Fitting a nanobody to a DUF2384 domain-containing protein

How can a binder cover oily and aromatic side chains while accommodating the arginines and glutamates beside them? That is the problem posed by this mostly helical site on a DUF2384 domain-containing protein from Stappiaceae, shown here as what may be a single domain.

Target: MTTSQADSDLFWNHVRAVGRRLEAHFRPEKSMEWVCTPHPELGNRAPAALVAQGRVELVLELIDKMDERS

Starting nanobody: QVQLVESGGGSVQAGGSLRLSCAASGRTSSIWLMAWFRQAPGKERENVAVIITGSTVAYYAESVKGRFTISRDNAKNTVYLQMNSLKPEDTAVYYCAADPVYGGDAYSANDFEYWGQGTQVTVSS

The predicted pose of the binder on its target:
């Protein structure tokens, strides 16, 4: 089986998971902007692009560091 | 609270192109995802493409990669599906769907919250 449809199902689940983690930090509109903006901590890549590449763990790891900083 | 209206469907010969539009209205500011699904007669509804609404980041079903492009007009809350190199197997009702960010409860991976009524695409050989 090709994994394209399974990857698609995982894609938006991961986007939703990231959104839930950002709830503590941002309003929805700001969370959208954050996800779509390149970040130096991610090698100047947008979190959305990393999720699309199957690398959601890098995005979640960055959010964990944000949680640790007050 | 969000309404979705599809347009642009129709009939075309194999190898042709069509562009579908989905206009969103209502409380669209928290919509994170917009998508196209399709359902052919006797088959289950399937995802065709998904876009994160603040970006050009998109995901495509393997069967349409390289042929279909999902895009968004930031100013109009409108999402498009450009369908090139159409094949008879692309014949289906195409549905626009939208999903918001949720702050608390798990949402089903296969459900989007808002759906349009669908537009027919017919590709003849």
């Amino acid at each position: 089986m090709t994994t394209s449809q399974a990857d698609s199902d995982l894609f938006w689940n991961h986007v939703r998971a990231v959104g839930r983690r950002l709830e503590a930090h941002f309003r929805p509109e700001k969370s959208m902007e954050w996800v779509c903006t390149p970040h130096p901590e991610l090698g100047n890549r947008a979190p959305a692009a990393l999720v699309a590449q199957g690398r959601v763990e890098l995005v979640l790891e960055l959010i964990d560091k944000m949680d640790e900083r007050s | 609270q969000v309404q979705l209206v599809e347009s642009g469907g129709g009939s075309v010969q194999a190898g042709g192109s069509l562009r579908l539009s989905c206009a969103a209205s209502g409380r669209t500011s928290s919509i994170w995802l917009m998508a196209w699904f399709r359902q052919a007669p006797g088959k289950e509804r399937e995802n065709v493409a998904v876009i994160i609404t603040g970006s050009t980041v998109a995901y495509y079903a393997e069967s349409v990669k390289g042929r279909f492009t999902i895009s968004r007009d930031n100013a109009k809350n409108t999402v498009y599906l450009q369908m090139n190199s159409l094949k008879p197997e692309d014949t289906a009702v195409y549905y626009c769907a939208a999903d918001p960010v949720y702050g608390g409860d798990a949402y089903s991976a296969n459900d989007f919250e808002y759906w349009g009524q669908g537009t027919q695409v017919t590709v003849s050989s």

All structures and effects come from computer prediction, and real binding may differ. Numbering runs sequentially along each chain, not by an antibody scheme. Each candidate mutates the working design, the best nanobody so far, and is compared with it.

1. Problem: What does aspartate in place of Ala109 in CDR3 do? Solution: The modelled interface improves, and the mutation stays. Alanine only grazes target Trp12 and Arg16, whereas aspartate rests against target Leu10. Nearby, the binder's Val101 gains target Pro28 and Met32, so the benefit may lie in how the loop settles.

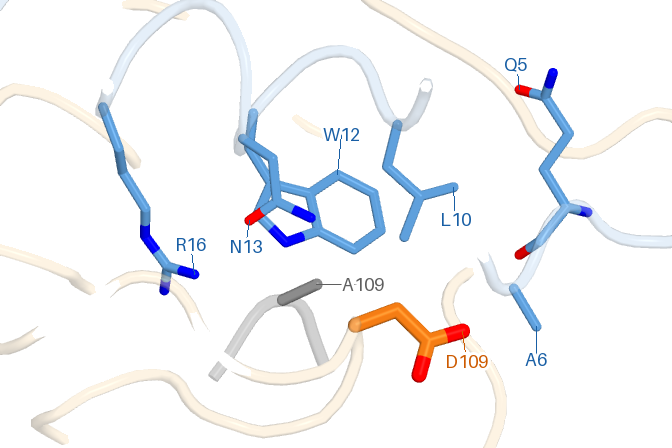
Aspartate in place of Ala109 near target Leu10, Trp12 and Arg16, with the old side chain gray, the new orange and the target blue. Only one of the repeated predictions is pictured each time, with dashes for its possible hydrogen bonds; the text goes by what most predictions agree on, which may be fewer bonds.

2. Problem: How do lysine in place of Tyr102 and threonine in place of Ser108, both in CDR3, fare? Solution: The candidate is a poorer predicted binder and is dropped. Tyrosine lies against target Gly19, Leu22, Glu23, Arg27 and Pro28, hydrogen bonding to Ser31 and the Phe26 backbone. Lysine keeps almost none of this. Position 108 hardly engages either way, so the lost ring is the likelier cause.

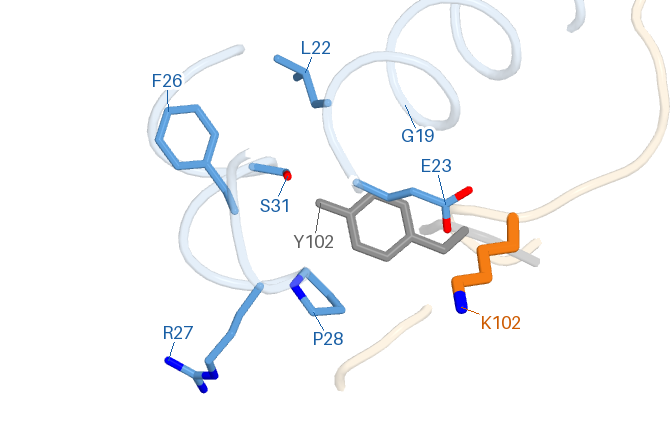
Lysine in place of Tyr102, with target Leu22, Phe26 and Ser31.

3. Problem: What follows from threonine in place of Ser29 in CDR1 and methionine in place of Phe112 in CDR3? Solution: The pair scores below the working design. Position 29 remains marginal, and methionine meets target Trp12 as phenylalanine does. The contacts leave the decline unexplained.

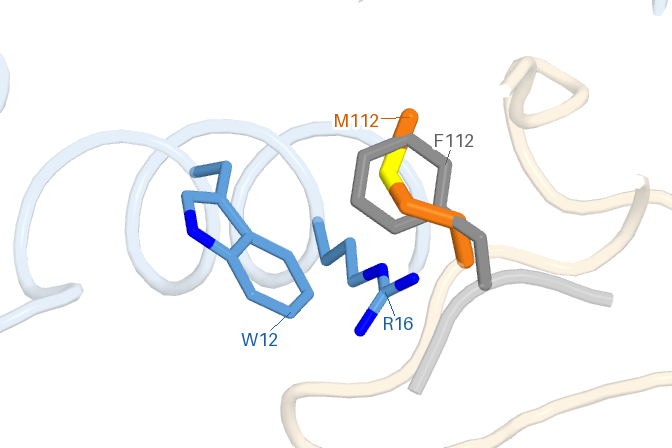
Methionine in place of Phe112, with target Trp12 and Arg16.

4. Problem: What about arginine in place of Ser30 in CDR1, with serine in place of Gly104 and glutamate in place of Ala106 in CDR3? Solution: Together they are predicted to strengthen binding, and all are kept. Arginine's long chain lies on target Pro28, which Ser30 only brushes. The other two make no lasting contact, though no mutation can be credited alone.

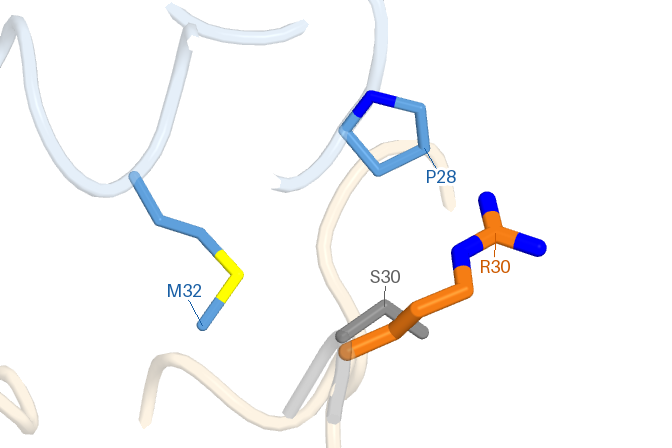
Arginine in place of Ser30, with target Pro28 and Met32.

5. Problem: What comes of isoleucine in place of both Leu33 in CDR1 and Val101 in CDR3? Solution: This candidate is expected to be a stronger binder and becomes the working design. Position 33 still covers target Trp12 and Val15, while the larger Ile101 adds target Ser31 and Val35 to Pro28 and Met32, plausibly filling this oily patch better. The binder also shifts, and its Arg30 forms a salt bridge with target Glu29.

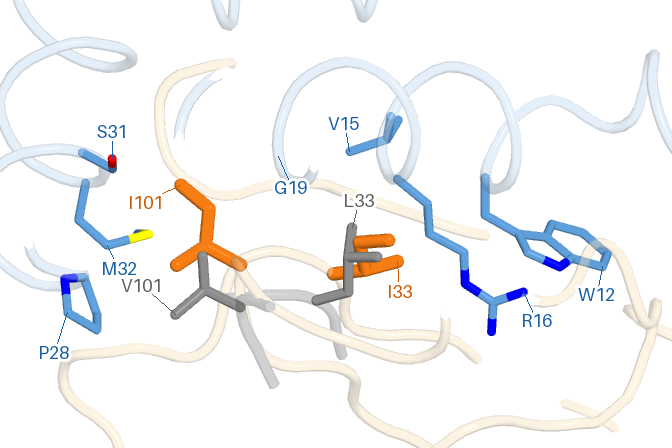
Isoleucine in place of Val101 and Leu33, with target Trp12, Val15, Pro28 and Met32.

6. Problem: How does CDR3 take aspartate in place of Pro100 and tyrosine in place of Phe112? Solution: The modelled interface deteriorates, and the pair is set aside. Position 100 has no steady partner before or after. Tyrosine only skims target Trp12, where phenylalanine sits firmly, and the binder's Asp109 comes near the like-charged target Asp9.

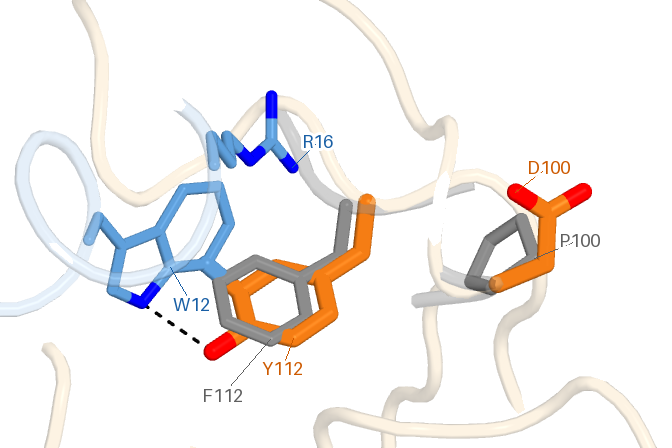
Tyrosine in place of Phe112 and aspartate in place of Pro100, with target Trp12 and Arg16.

7. Problem: And tyrosine in place of Phe112 alone? Solution: It scores far below the working design. The ring still meets target Trp12, but the binder moves, and its Asn47 and Val50 leave that tryptophan. The added hydroxyl may be hard to fit into this cluster.

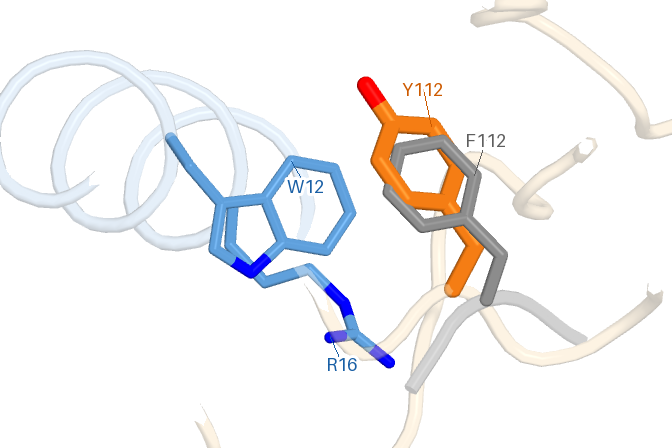
Tyrosine in place of Phe112, with target Trp12 and Arg16.

8. Problem: What is the effect of phenylalanine in place of Tyr102? Solution: Binding is predicted to weaken, so tyrosine stays. The ring keeps its packing, but the hydrogen bonds to target Ser31 and the backbone of Leu22 and Phe26 vanish. Here the hydroxyl appears to be a useful anchor.

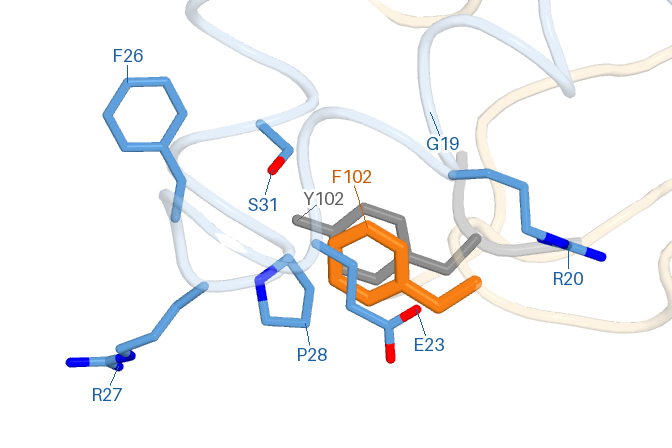
Phenylalanine in place of Tyr102, with target Glu23, Phe26 and Ser31.

9. Problem: What happens with glycine in place of Ser55 in CDR2? Solution: The result is a much poorer predicted binder and is discarded. Serine's faint contact with target Ala48, Ala49 and Ala52 disappears. The binder's Trp32 also loses target Ala48, and its Arg30 loses the salt bridge, perhaps because the loop changes shape.

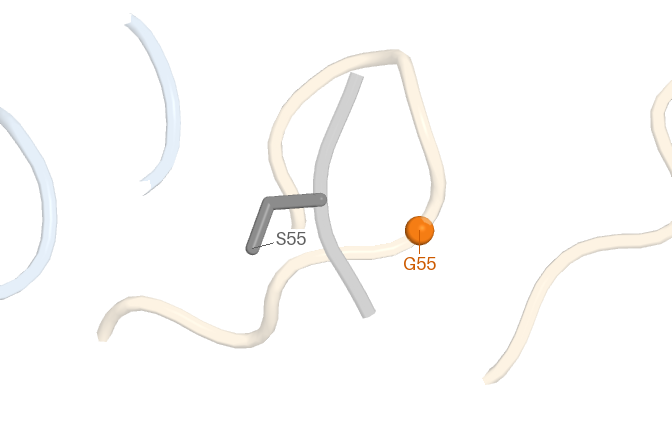
Glycine in place of Ser55, with the old binder laid onto the new pose and no target residue close enough to draw.

10. Problem: How about histidine in place of Ser55? Solution: The modelled interface deteriorates sharply. Histidine finds no stable partner, and the binder's Trp32 leaves target Met32 and Ala48. With both a smaller and a larger residue doing badly, serine may serve the loop's geometry, which its slight contacts would not reveal.

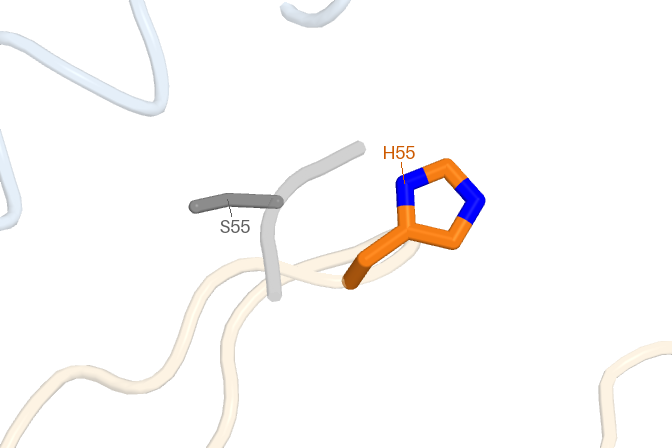
Histidine in place of Ser55, with the old binder laid onto the new pose and no target residue within drawing range.

11. Problem: What do aspartate in place of Pro100 and valine in place of Tyr107 do to CDR3? Solution: The candidate scores above the working design and replaces it. Position 100 stays out of contact, and valine trades tyrosine's hydrogen bond with target Arg20 for a light touch on Arg16. The binder's Tyr102 swaps a backbone hydrogen bond from target Leu22 to Arg27, and its Arg30 loses the salt bridge. These changes do not clearly explain the gain.

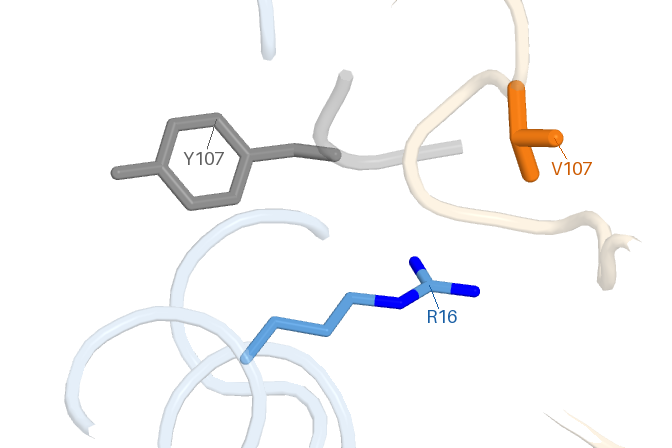
Valine in place of Tyr107 near target Arg16, with the old binder laid onto the new pose.

12. Problem: What does arginine in place of Asp105 in CDR3 change? Solution: Predicted binding is about level, and aspartate is retained. Its salt bridge to target Arg20 gives way to one with target Glu23, while the arginine lies against the like-charged Arg20. Gain and loss seem to cancel.

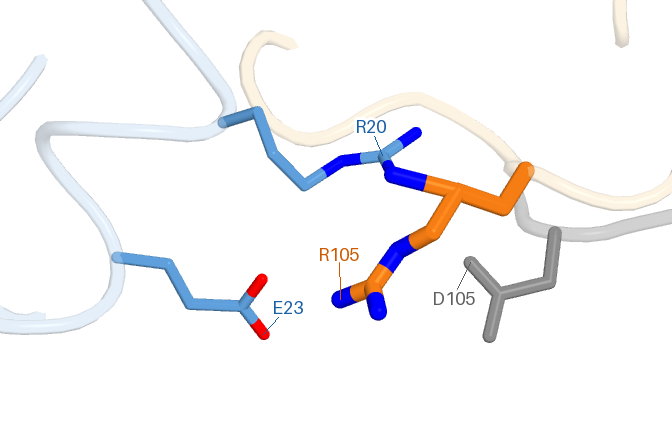
Arginine in place of Asp105, with target Arg20 and Glu23.

13. Problem: How do asparagine in place of Gly54 in CDR2 and tryptophan in place of Asn110 in CDR3 perform? Solution: They are predicted to weaken binding greatly and are dropped. Tryptophan gains target Asp9, but Asn54 loses glycine's light contact with target Cys36, Ala48 and Ala49. The binder's Val57 and Tyr59 also release target Ala52 and Phe11, suggesting that CDR2 is unsettled.

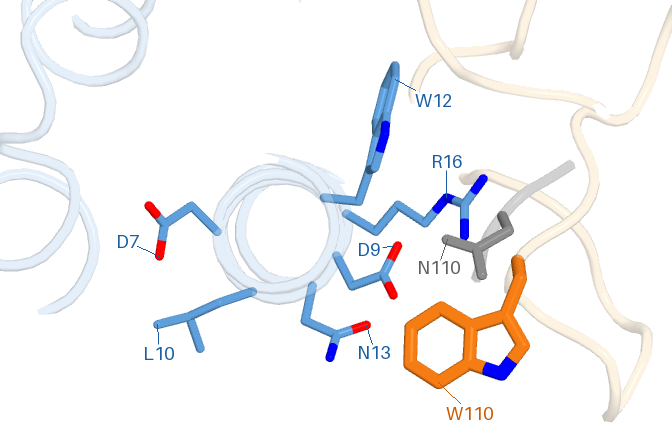
Tryptophan in place of Asn110, with target Asp9, Leu10 and Trp12.

14. Problem: What results in CDR3 from glutamine in place of Ile101, methionine in place of Tyr102 and asparagine in place of Phe112? Solution: A far weaker binder is expected. The pose changes, and glutamine leaves the oily patch for target Gly19 and Glu23. Methionine loses tyrosine's hydrogen bonds and most of its packing, and asparagine abandons target Trp12. Any of these losses could contribute.

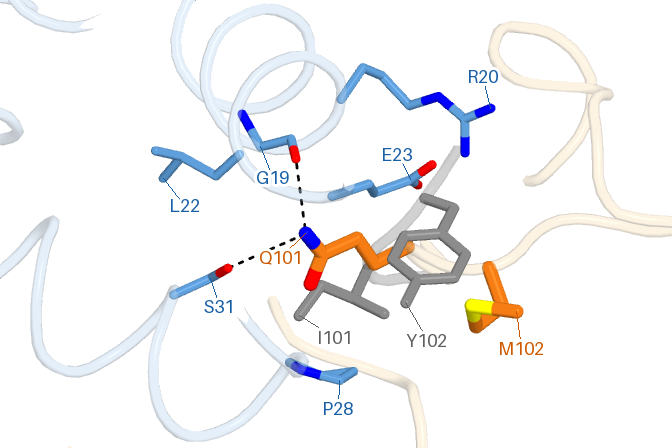
Methionine in place of Tyr102 and glutamine in place of Ile101 near target Gly19, Glu23 and Pro28, with the old binder laid onto the new pose.

15. Problem: What about threonine in place of Tyr59 in CDR2, with lysine in place of Ser104 and arginine in place of Phe112 in CDR3? Solution: The trio scores far below the working design. Threonine keeps target Phe11, but lysine loses the backbone hydrogen bond that Ser104 now makes to target Arg20. As the binder shifts, Arg112 leaves target Trp12 to pair with Glu23, apparently a poor exchange.

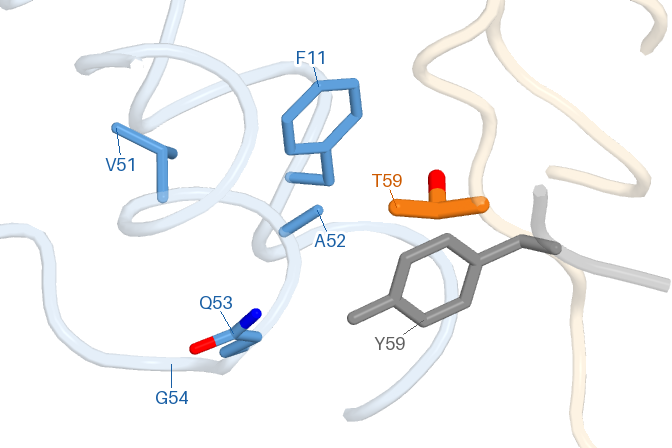
Threonine in place of Tyr59, with target Phe11 and Ala52.

16. Problem: How does glutamate in place of Phe112 fare? Solution: It makes a poorer predicted binder. Glutamate gives up target Trp12 and merely grazes Arg16. The binder moves, and its Asn47 and Val50 also lose that tryptophan, suggesting that charge cannot stand in for the ring.

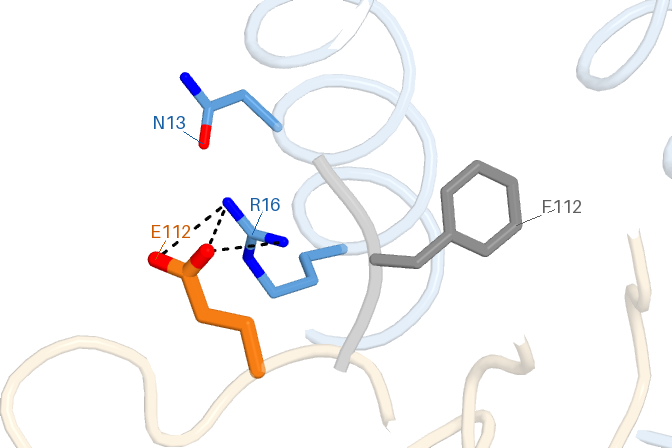
Glutamate in place of Phe112 near target Asn13 and Arg16, with the old binder laid onto the new pose.

17. Problem: What follows from valine in place of Ile33 and glycine in place of Phe112? Solution: The modelled interface deteriorates markedly. Valine still reaches target Trp12 and Val15, but glycine has no side chain to lay on the tryptophan. Shrinking both residues probably leaves this region underfilled.

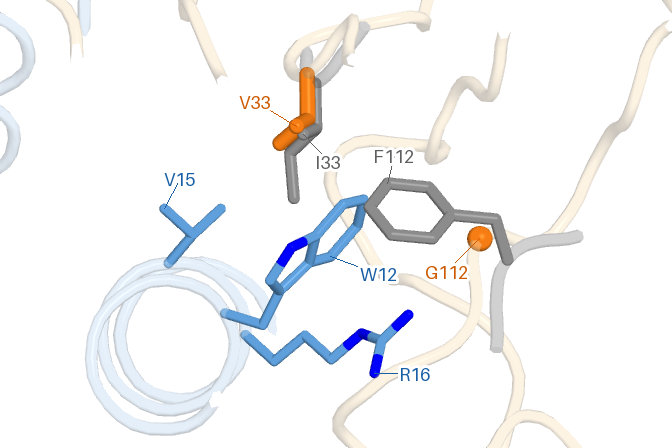
Valine in place of Ile33 and glycine in place of Phe112, with target Trp12 and Val15.

18. Problem: What do serine in place of Gly54 and valine in place of Tyr59 do to CDR2? Solution: Binding is predicted to weaken substantially. Valine holds target Phe11 and adds Ser8, but serine retains only a brush with target Cys36. The binder's Ile52 and Thr53 lose target Ala48 and Met32. The loop may need glycine's flexibility, though neither mutation is tested alone.

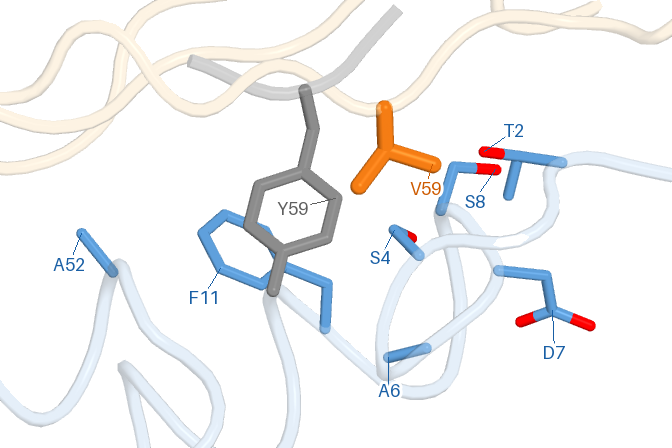
Valine in place of Tyr59, with target Ser8 and Phe11.

The best design is candidate 11, which also carries the mutations of candidates 1, 4 and 5. It scores far above the starting nanobody, and its interface is predicted with confidence.

Final nanobody: QVQLVESGGGSVQAGGSLRLSCAASGRTSRIWIMAWFRQAPGKERENVAVIITGSTVAYYAESVKGRFTISRDNAKNTVYLQMNSLKPEDTAVYYCAADDIYGSDEVSDNDFEYWGQGTQVTVSS

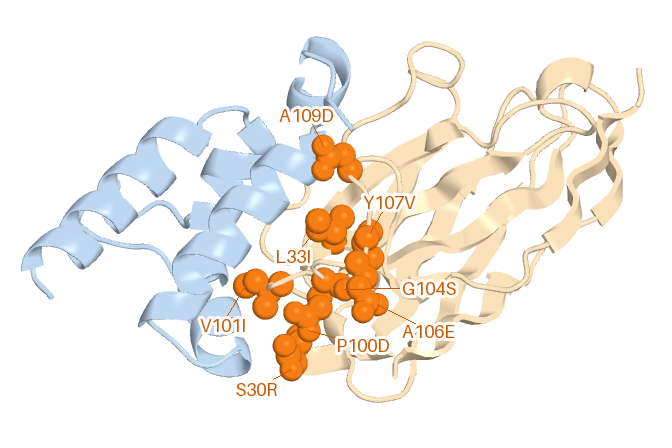
The final complex, with the target pale blue, the binder pale orange and side chains that differ from the start as orange spheres.

The predictions favor a binder that covers the target's oily surface. Target Phe11, Trp12 and Val15 take hydrophobic side chains from the binder's Ile33, Val50, Ile52, Tyr59 and Phe112, while its Trp32 and Ile101 cover target Met32 and Val35. Binder position 102 suits tyrosine, for both its ring and its hydrogen bonds near target Phe26 and Ser31. Target Arg16 and Arg20 pair with the binder's Asp99 and Asp105, although arginine does about as well at 105. Aspartate is also favored at binder position 109. The predictions argue against replacing the binder's Phe112, Tyr102 or Ser55 and, less certainly, Gly54, and against trading hydrophobic packing for new charge pairs.